The target was the signal recognition particle 19 kDa protein from Methanocorpusculaceae.

Target sequence: MAIRFLYPCYFDASLTRSEGRRVAMSLAVSAPNMAMISRAAKVCGVSVLDEERDAHHPAQWYKAGGRIRVEYAGSKEDLLRSVAGKLGGK

Starting minibinder sequence: SEKRIIRLAAKTNRRLAKLYKKYSGLDSKLLNKTADSMEDMIQDDDSEMVLSAGLHIVDVVKDKVPKKEAKKIKNKFRKLYKKYKNQ

Predicted complex (target, then binder):
């Protein structure tokens, strides 16, 4: 079982990959925030261990966009894809 | 390995934070938090993003440190980027 960090910028359609986006544009959403990704992870059945409001992603270093700490045994790529699917469902 | 490159990038960013505080007198807490976040990216093996972030940060803060010191930091990130490309 592995600890993973998920940042809102991973899913942000307005960002390039060098700016912190990790999912393909087809999976990305408008203006994601920590609360949205936390909810999406919970809907996926992923254990959310903590919501860390003061976290900064290095590519978005000047703002505290936050992050969630989750427990997930599978690949991070599968995790990102699953969470993105629930973000797009609105 | 990408983990070692990421650790070295975080160390380089902490050095930048020291220079920033020394020469500007301004709070370097955000730069140190960013270095901590770079180390957290070890689980993602995403050296390219971390190094791009480091280069961007140097460009943003370079007016607050001596030009020579900013150039040294920037060159350190560039060397790490070259090592990444050669892996």
């Amino acid at each position: 079982m592995a600890i993973r960090f998920l940042y809102p910028c991973y899913f942000d359609a307005s960002l390039t990959r060098s700016e912190g986006r990790r999912v393909a544009m087809s999976l990305a959403v408008s203006a994601p925030n920590m609360a949205m990704i936390s909810r999406a992870a919970k809907v996926c059945g992923v254990s959310v261990l903590d919501e860390e409001r003061d976290a900064h992603h290095p590519a978005q270093w000047y703002k505290a966009g936050g992050r969630i700490r989750v427990e997930y045994a599978g690949s991070k790529e599968d995790l990102l894809r699953s969470v993105a699917g629930k973000l797009g469902g609105k | 390995s990408e983990k070692r490159i990421i650790r070295l990038a975080a160390k380089t960013n902490r050095r930048l934070a020291k220079l920033y505080k020394k020469y500007s007198g301004l709070d370097s807490k955000l730069l140190n938090k960013t270095a901590d976040s770079m180390e957290d990216m070890i689980q993602d093996d995403d050296s390219e993003m971390v190094l791009s972030a480091g280069l961007h940060i140097v460009d943003v803060v370079k007016d607050k440190v001596p030009k020579k010191e900013a150039k040294k930091i920037k060159n350190k990130f560039r060397k790490l980027y070259k090592k990444y490309k050669n892996q």

All structures and binding outcomes described here were predicted by computation, not measured.

## Variant 1: L30I/S37I

L30I/S37I was predicted to be unfavorable for binding. In the binder's second helix, Leu30 had rested against target His56, Trp61 and Tyr62, while Ser37 had touched target Pro58 and hydrogen-bonded to the backbone of target His56. The variant could not be placed reliably on the target. Isoleucine has no hydroxyl to make that bond, which was a plausible cause, but the two mutations were not separated. The starting design remained the parent sequence.

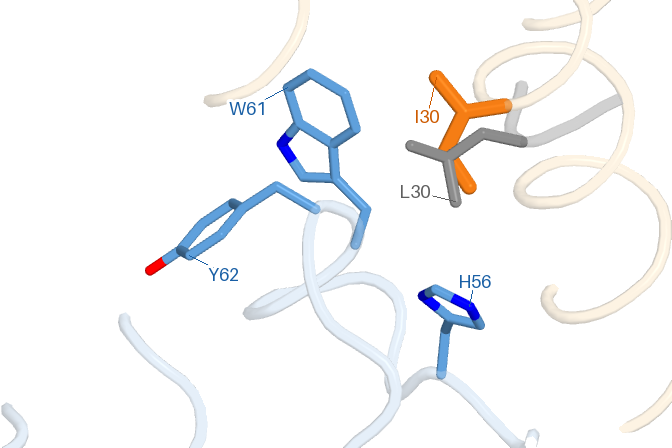
L30I beside target His56, Trp61 and Tyr62, with the old side chain in gray, the new one in orange and target residues in blue. These views use one predicted model apiece and draw its polar contacts as dashes; a bond that most other predictions lack is treated as absent in the text.

## Variant 2: N13Q

After N13Q, the binder was expected to bind about as before. Position 13 lay in the binder's first helix, where neither amide made a lasting contact with the target. Elsewhere, binder Leu30 lost touch with target His56, and binder Asp44 lost its hydrogen bond to target Tyr10, apparently at little cost. The mutation was not kept.

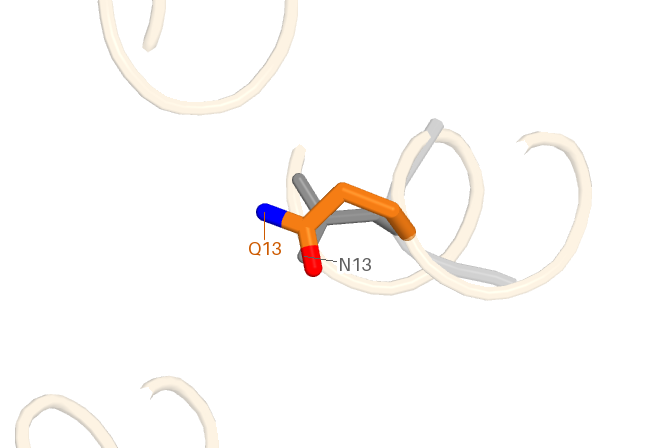
N13Q, with no target residue near enough to be drawn.

## Variant 3: D63K

With D63K introduced, the predicted affinity of the binder for the target held steady. This reversed a charge in the binder's third helix, but neither aspartate nor lysine engaged the target consistently, which probably explained the indifference. The parent sequence stayed as it was.

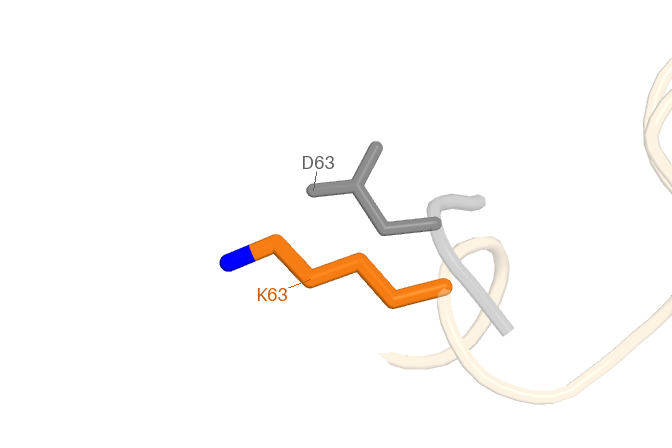
D63K, with no target residue within drawing distance.

## Variant 4: Q43R/D44E

The Q43R/D44E variant was modelled to bind about as tightly as the parent sequence. Binder Gln43, at the end of the second helix, had hydrogen-bonded to target Lys76 and the backbone of target Phe5, whereas arginine simply lay against Phe5.

In the adjoining binder loop, Glu44 preserved the aspartate's salt bridges to target Arg22 and Lys76 and its hydrogen bond to target Tyr10. It also reached target Phe5, bonding to that residue's backbone, and used its own backbone to bond to Arg22. Keeping the acid between these basic residues may have been what mattered, although gains and losses could also have cancelled. Neither mutation was retained.

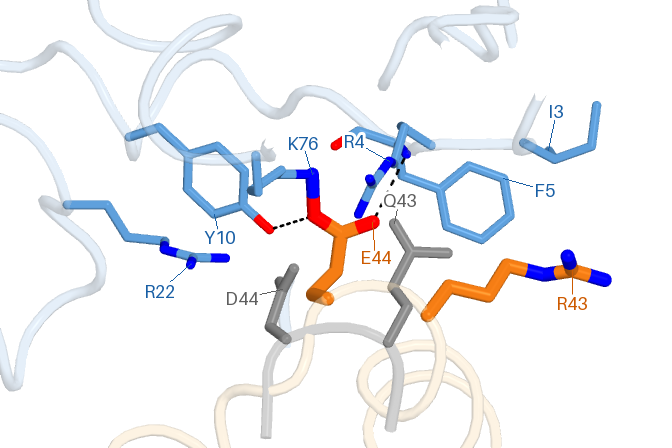
Q43R/D44E among target Ile3, Arg4, Phe5, Tyr10, Arg22 and Lys76.

## Variant 5: D40P

For the D40P variant, predicted binding to the target deteriorated. Binder Asp40 had leaned on target Phe5 and formed a salt bridge with target Arg67, and with proline no dependable binding mode emerged. Proline removes both the charge and the backbone amide hydrogen, so it could have cost the salt bridge and distorted the second helix as well. It was discarded.

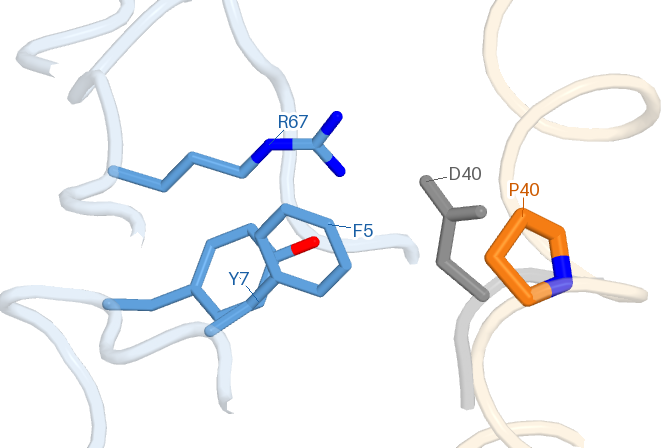
D40P with target Phe5, Tyr7 and Arg67.

## Variant 6: K33H

Relative to the parent sequence, K33H seemed to leave predicted complex formation unaffected. Lys33, in the binder's second helix, had formed a salt bridge with target Asp54, and histidine instead settled against target His56. Either the salt bridge was worth little, as is common for exposed ion pairs, or the new contact made up for it. The parent sequence kept its lysine.

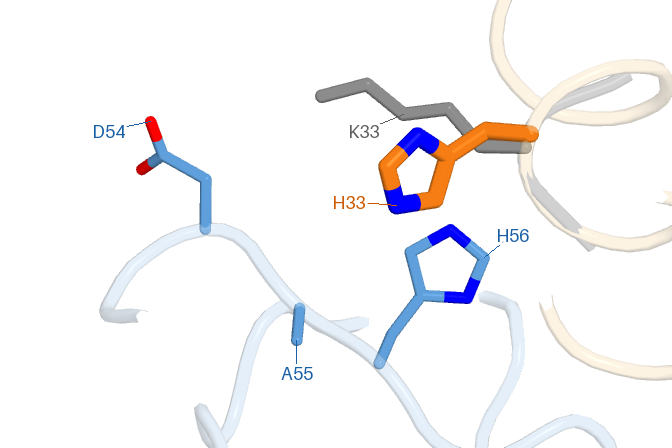
K33H near target Asp54, Ala55 and His56.

## Variant 7: M38L/D40W

M38L/D40W was computed to be strongly unfavorable for binding. In the second helix, binder Met38 had contacted target Pro58, and binder Asp40 had met target Phe5 and Arg67. The variant's position on the target was too uncertain to read new contacts. As with proline, the acid facing Arg67 was gone, and the bulky indole may also have crowded the site, but the leucine could have shared the blame. Both mutations were dropped.

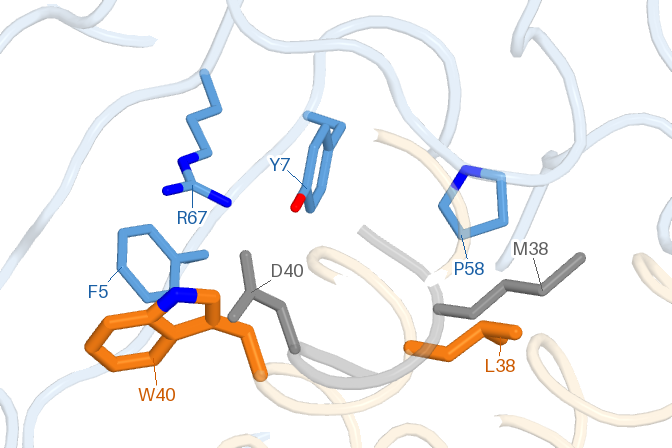
M38L/D40W with target Phe5, Tyr7, Pro58 and Arg67.

## Variant 8: M41Q/Q43R

After M41Q/Q43R, the binder was predicted to bind much as before. Met41, in the binder's second helix, had nestled among target Tyr7, His57 and Pro58. Glutamine, similar in length and flexibility, lost His57 but stayed against Tyr7 and Pro58 and hydrogen-bonded to the tyrosine. Binder Arg43 gave up the hydrogen bonds of Gln43 and only grazed target Ile3 and Arg4.

Among other shifts, binder Thr34 gained a hydrogen bond to target His56, and binder Asp44 exchanged its bond to target Tyr10 for one to the backbone of target Phe5. These trades appeared to balance, and the parent sequence was unchanged.

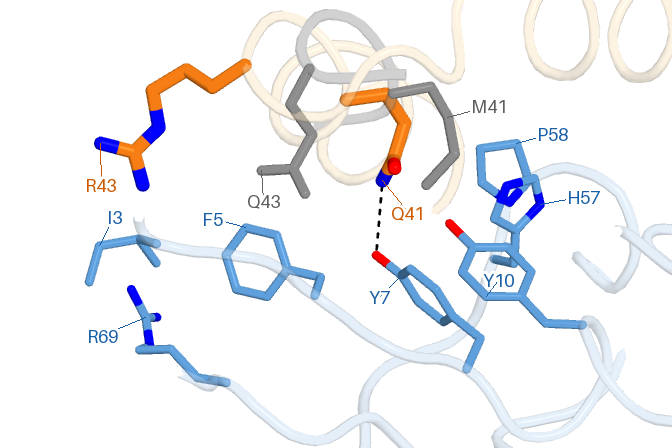
M41Q/Q43R with target residues including Ile3, Phe5, Tyr7, His57 and Pro58.

## Variant 9: I57A/V60I

With I57A/V60I introduced, the computed affinity fell. Ile57 and Val60, on one face of the binder's third helix, had both pressed against target Trp61. No trustworthy arrangement of the complex was obtained. Alanine probably removed hydrophobic support for the indole that an extra carbon at position 60 could not replace, though either mutation could have been responsible. The pair was not carried forward.

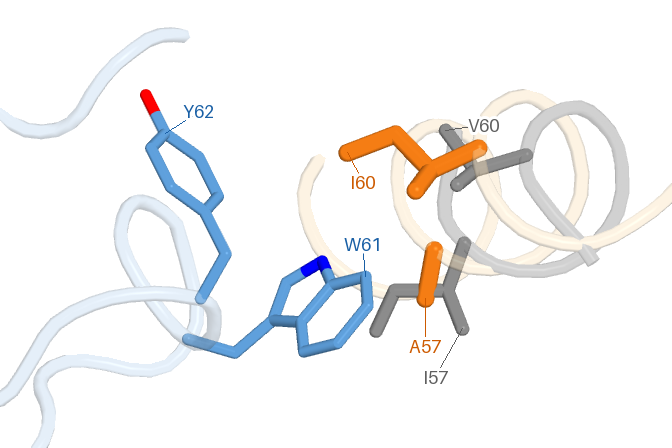
I57A/V60I beside target Trp61 and Tyr62.

## Variant 10: M49I/H56E

The complex between the target and the M49I/H56E variant was predicted to be much tighter than that of the parent sequence. Both mutations lay in the binder's third helix. Met49 had contacted target His57 and Ala59, whereas isoleucine lightly brushed a wider patch that also included target Arg17, Ser18 and Pro58. The binder's own His56 had scarcely reached target Trp61, and glutamate now lay against it.

The second helix engaged more fully too: binder Lys33 settled against target Asp54 and His56, and binder Ser37 gained a hydrogen bond to target Tyr7. In the loop, binder Asp44 lost its bond to target Tyr10. I took this to suggest better seating of both helices, for which neither mutation alone could be credited. This variant became the parent sequence.

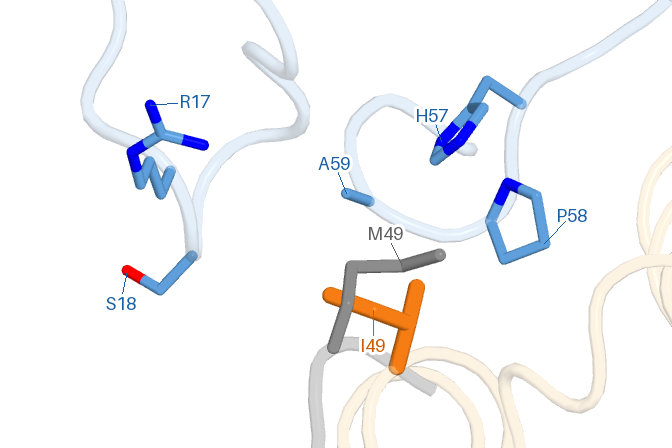
M49I with target Arg17, Ser18, His57, Pro58 and Ala59.

## Variant 11: D44N

For the D44N variant, modelled binding deteriorated sharply. Asp44, in the binder loop, had formed salt bridges with target Arg22 and Lys76. Asparagine lost these, although it hydrogen-bonded to target Tyr10, Lys76 and the Phe5 backbone. The bond from binder Ser37 to target Tyr7 also disappeared. Since asparagine is nearly the same shape as aspartate, and glutamate had been tolerated alongside Q43R, this basic patch seemed to need the negative charge itself. Asp44 stayed.

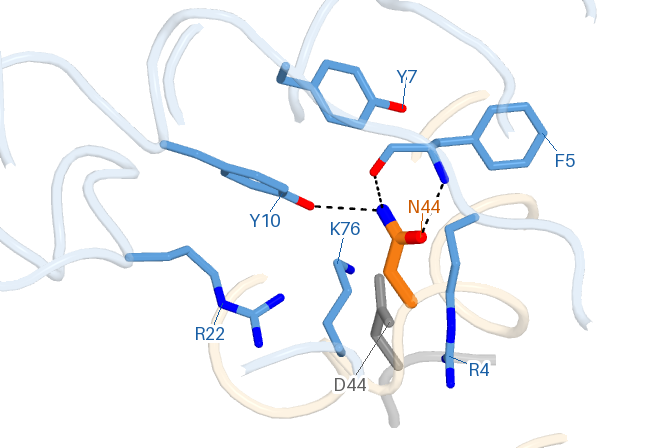
D44N among target Arg4, Phe5, Tyr7, Tyr10, Arg22 and Lys76.

## Variant 12: S37T/I57A

Relative to the parent sequence, S37T/I57A was predicted to strongly disfavor complex formation. Binder Ser37 had hydrogen-bonded to target Tyr7 and the target His56 backbone, and binder Ile57 had supported target Trp61. The variant found no well-defined position on the target. Threonine keeps a hydroxyl, but its added methyl may not have fitted, while alanine again took nonpolar surface away from the tryptophan's side of the interface. Their effects could not be separated, and neither was kept.

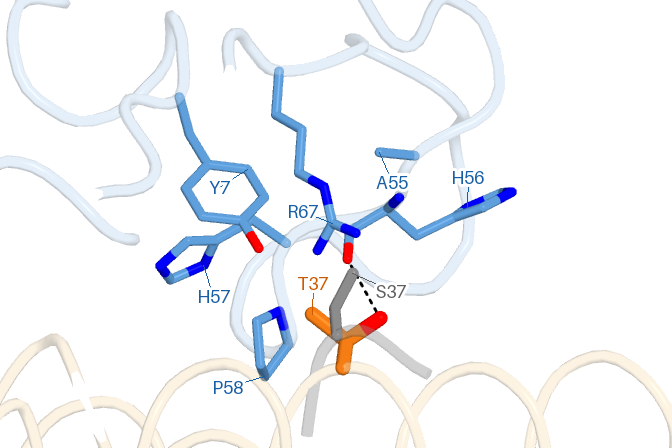
S37T with target Tyr7, Ala55, His56, His57, Pro58 and Arg67.

## Variant 13: M41L

M41L was, by prediction, highly unfavorable for binding. Binder Met41 had spanned target Tyr7, His57 and Pro58, but leucine reached only Pro58. Binder Ser37 also lost its bond to target Tyr7, and binder Asp44 moved a salt bridge from target Arg22 to Arg4. Given that glutamine had been tolerated here alongside Q43R, the reach to contact Tyr7 appeared to count for more than hydrophobicity. The parent sequence kept its methionine.

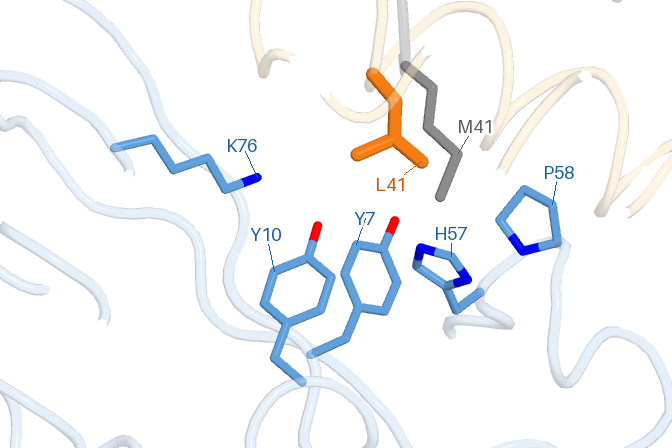
M41L with target Tyr7, Tyr10, His57, Pro58 and Lys76.

## Variant 14: S37V

After S37V, the binder was expected to bind far more loosely. Valine made contact with target Tyr7, Ala55, His56 and Pro58, but could not reproduce the serine's hydrogen bonds to Tyr7 and the His56 backbone. Binder Asp44 also lost its salt bridge to target Arg22. This mutation isolated position 37 and, consistent with the isoleucine and threonine variants, suggested a site suited to a small, unbranched side chain bearing a hydroxyl. Ser37 was retained.

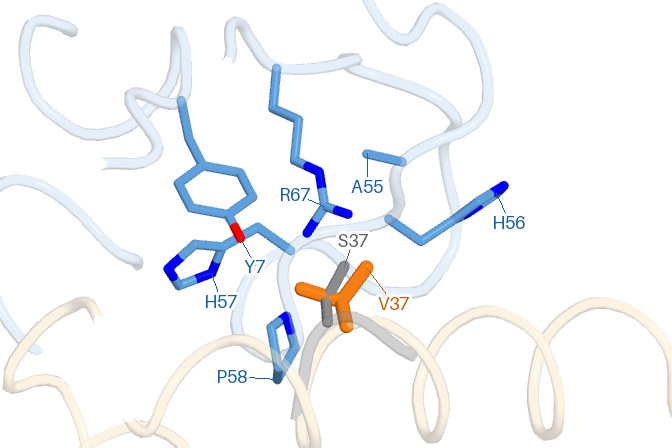
S37V beside target Tyr7, Ala55, His56, His57, Pro58 and Arg67.

## Variant 15: L30S

With L30S introduced, the predicted affinity rose. Binder Leu30 had lain against target His56, Trp61 and Tyr62, and serine only skimmed them. One helical turn along, however, binder Thr34 gained a hydrogen bond to the backbone of target Trp61. The smaller side chain may have let this target loop settle more comfortably against the second helix. L30S joined M49I/H56E in the parent sequence.

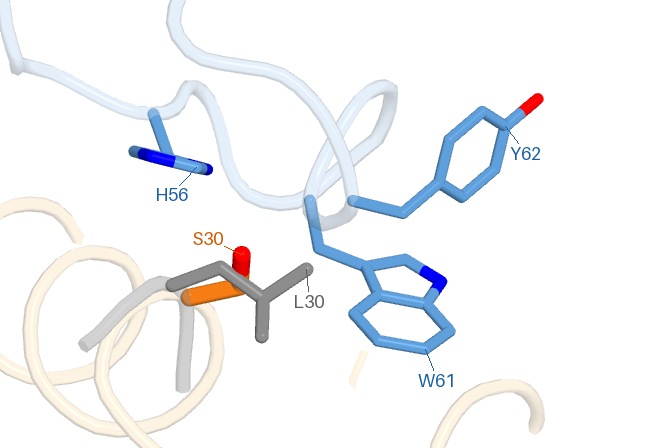
L30S with target His56, Trp61 and Tyr62.

## Variant 16: K33L/I49V

The K33L/I49V variant was computed to bind less tightly than the parent sequence. Binder Leu33 touched target Asp54 and His56 as lysine had, but offered no positive charge to the aspartate. Binder Ile49 had by now rested against target Ser18 and Ala59, whereas the shorter valine made only glancing contact with target Arg17, His57 and Ala59. The bond from binder Ser37 to target Tyr7 was lost again. Because histidine had been tolerated at position 33 in the starting design, I suspected looser packing at position 49, but neither mutation was tested alone. Both were left out.

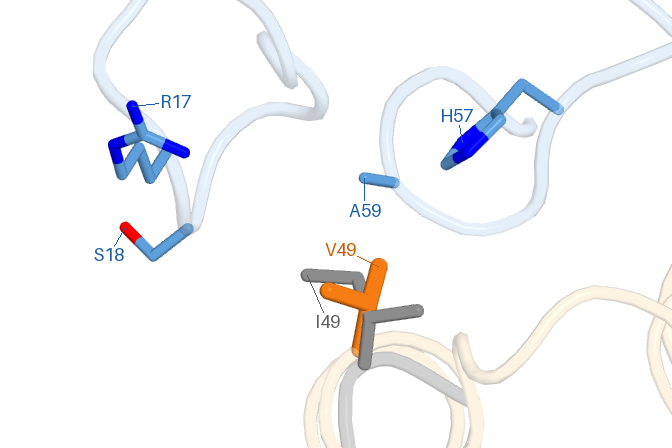
I49V near target Arg17, Ser18, His57 and Ala59.

## The best design and what the target favored

The best design carried L30S/M49I/H56E. It was predicted to bind far better than the starting design, and its interface was modelled with confidence.

Final sequence: SEKRIIRLAAKTNRRLAKLYKKYSGLDSKSLNKTADSMEDMIQDDDSEIVLSAGLEIVDVVKDKVPKKEAKKIKNKFRKLYKKYKNQ

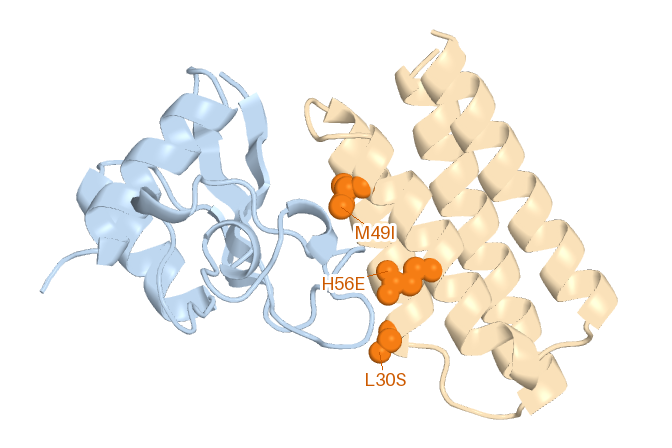
The whole final complex, with the target in pale blue, the binder in pale orange and the side chains changed by L30S/M49I/H56E as orange spheres.

The predictions favored a binder whose second and third helices gripped the target loop from Asp54 to Tyr62. Binder Thr34, Ser37, Met38, Met41 and Ala53 surrounded target Pro58, while binder Leu31, Thr34, Ile57 and Val60 gave target Trp61 a largely nonpolar surface. The clearest preferences on the binder were a small hydrogen-bonding serine at 37, a long, flexible side chain at 41 that reached target Tyr7, and an acid at 44 facing target Arg4, Arg22 and Lys76. Serine was favored over leucine at binder position 30, and Ile49 and Glu56 were favored as a pair.

The predictions argued against branching at binder position 37, leucine at 41 and a neutral amide at 44. Less directly, they also argued against replacing binder Asp40 opposite target Arg67, or shortening binder Ile49 or Ile57.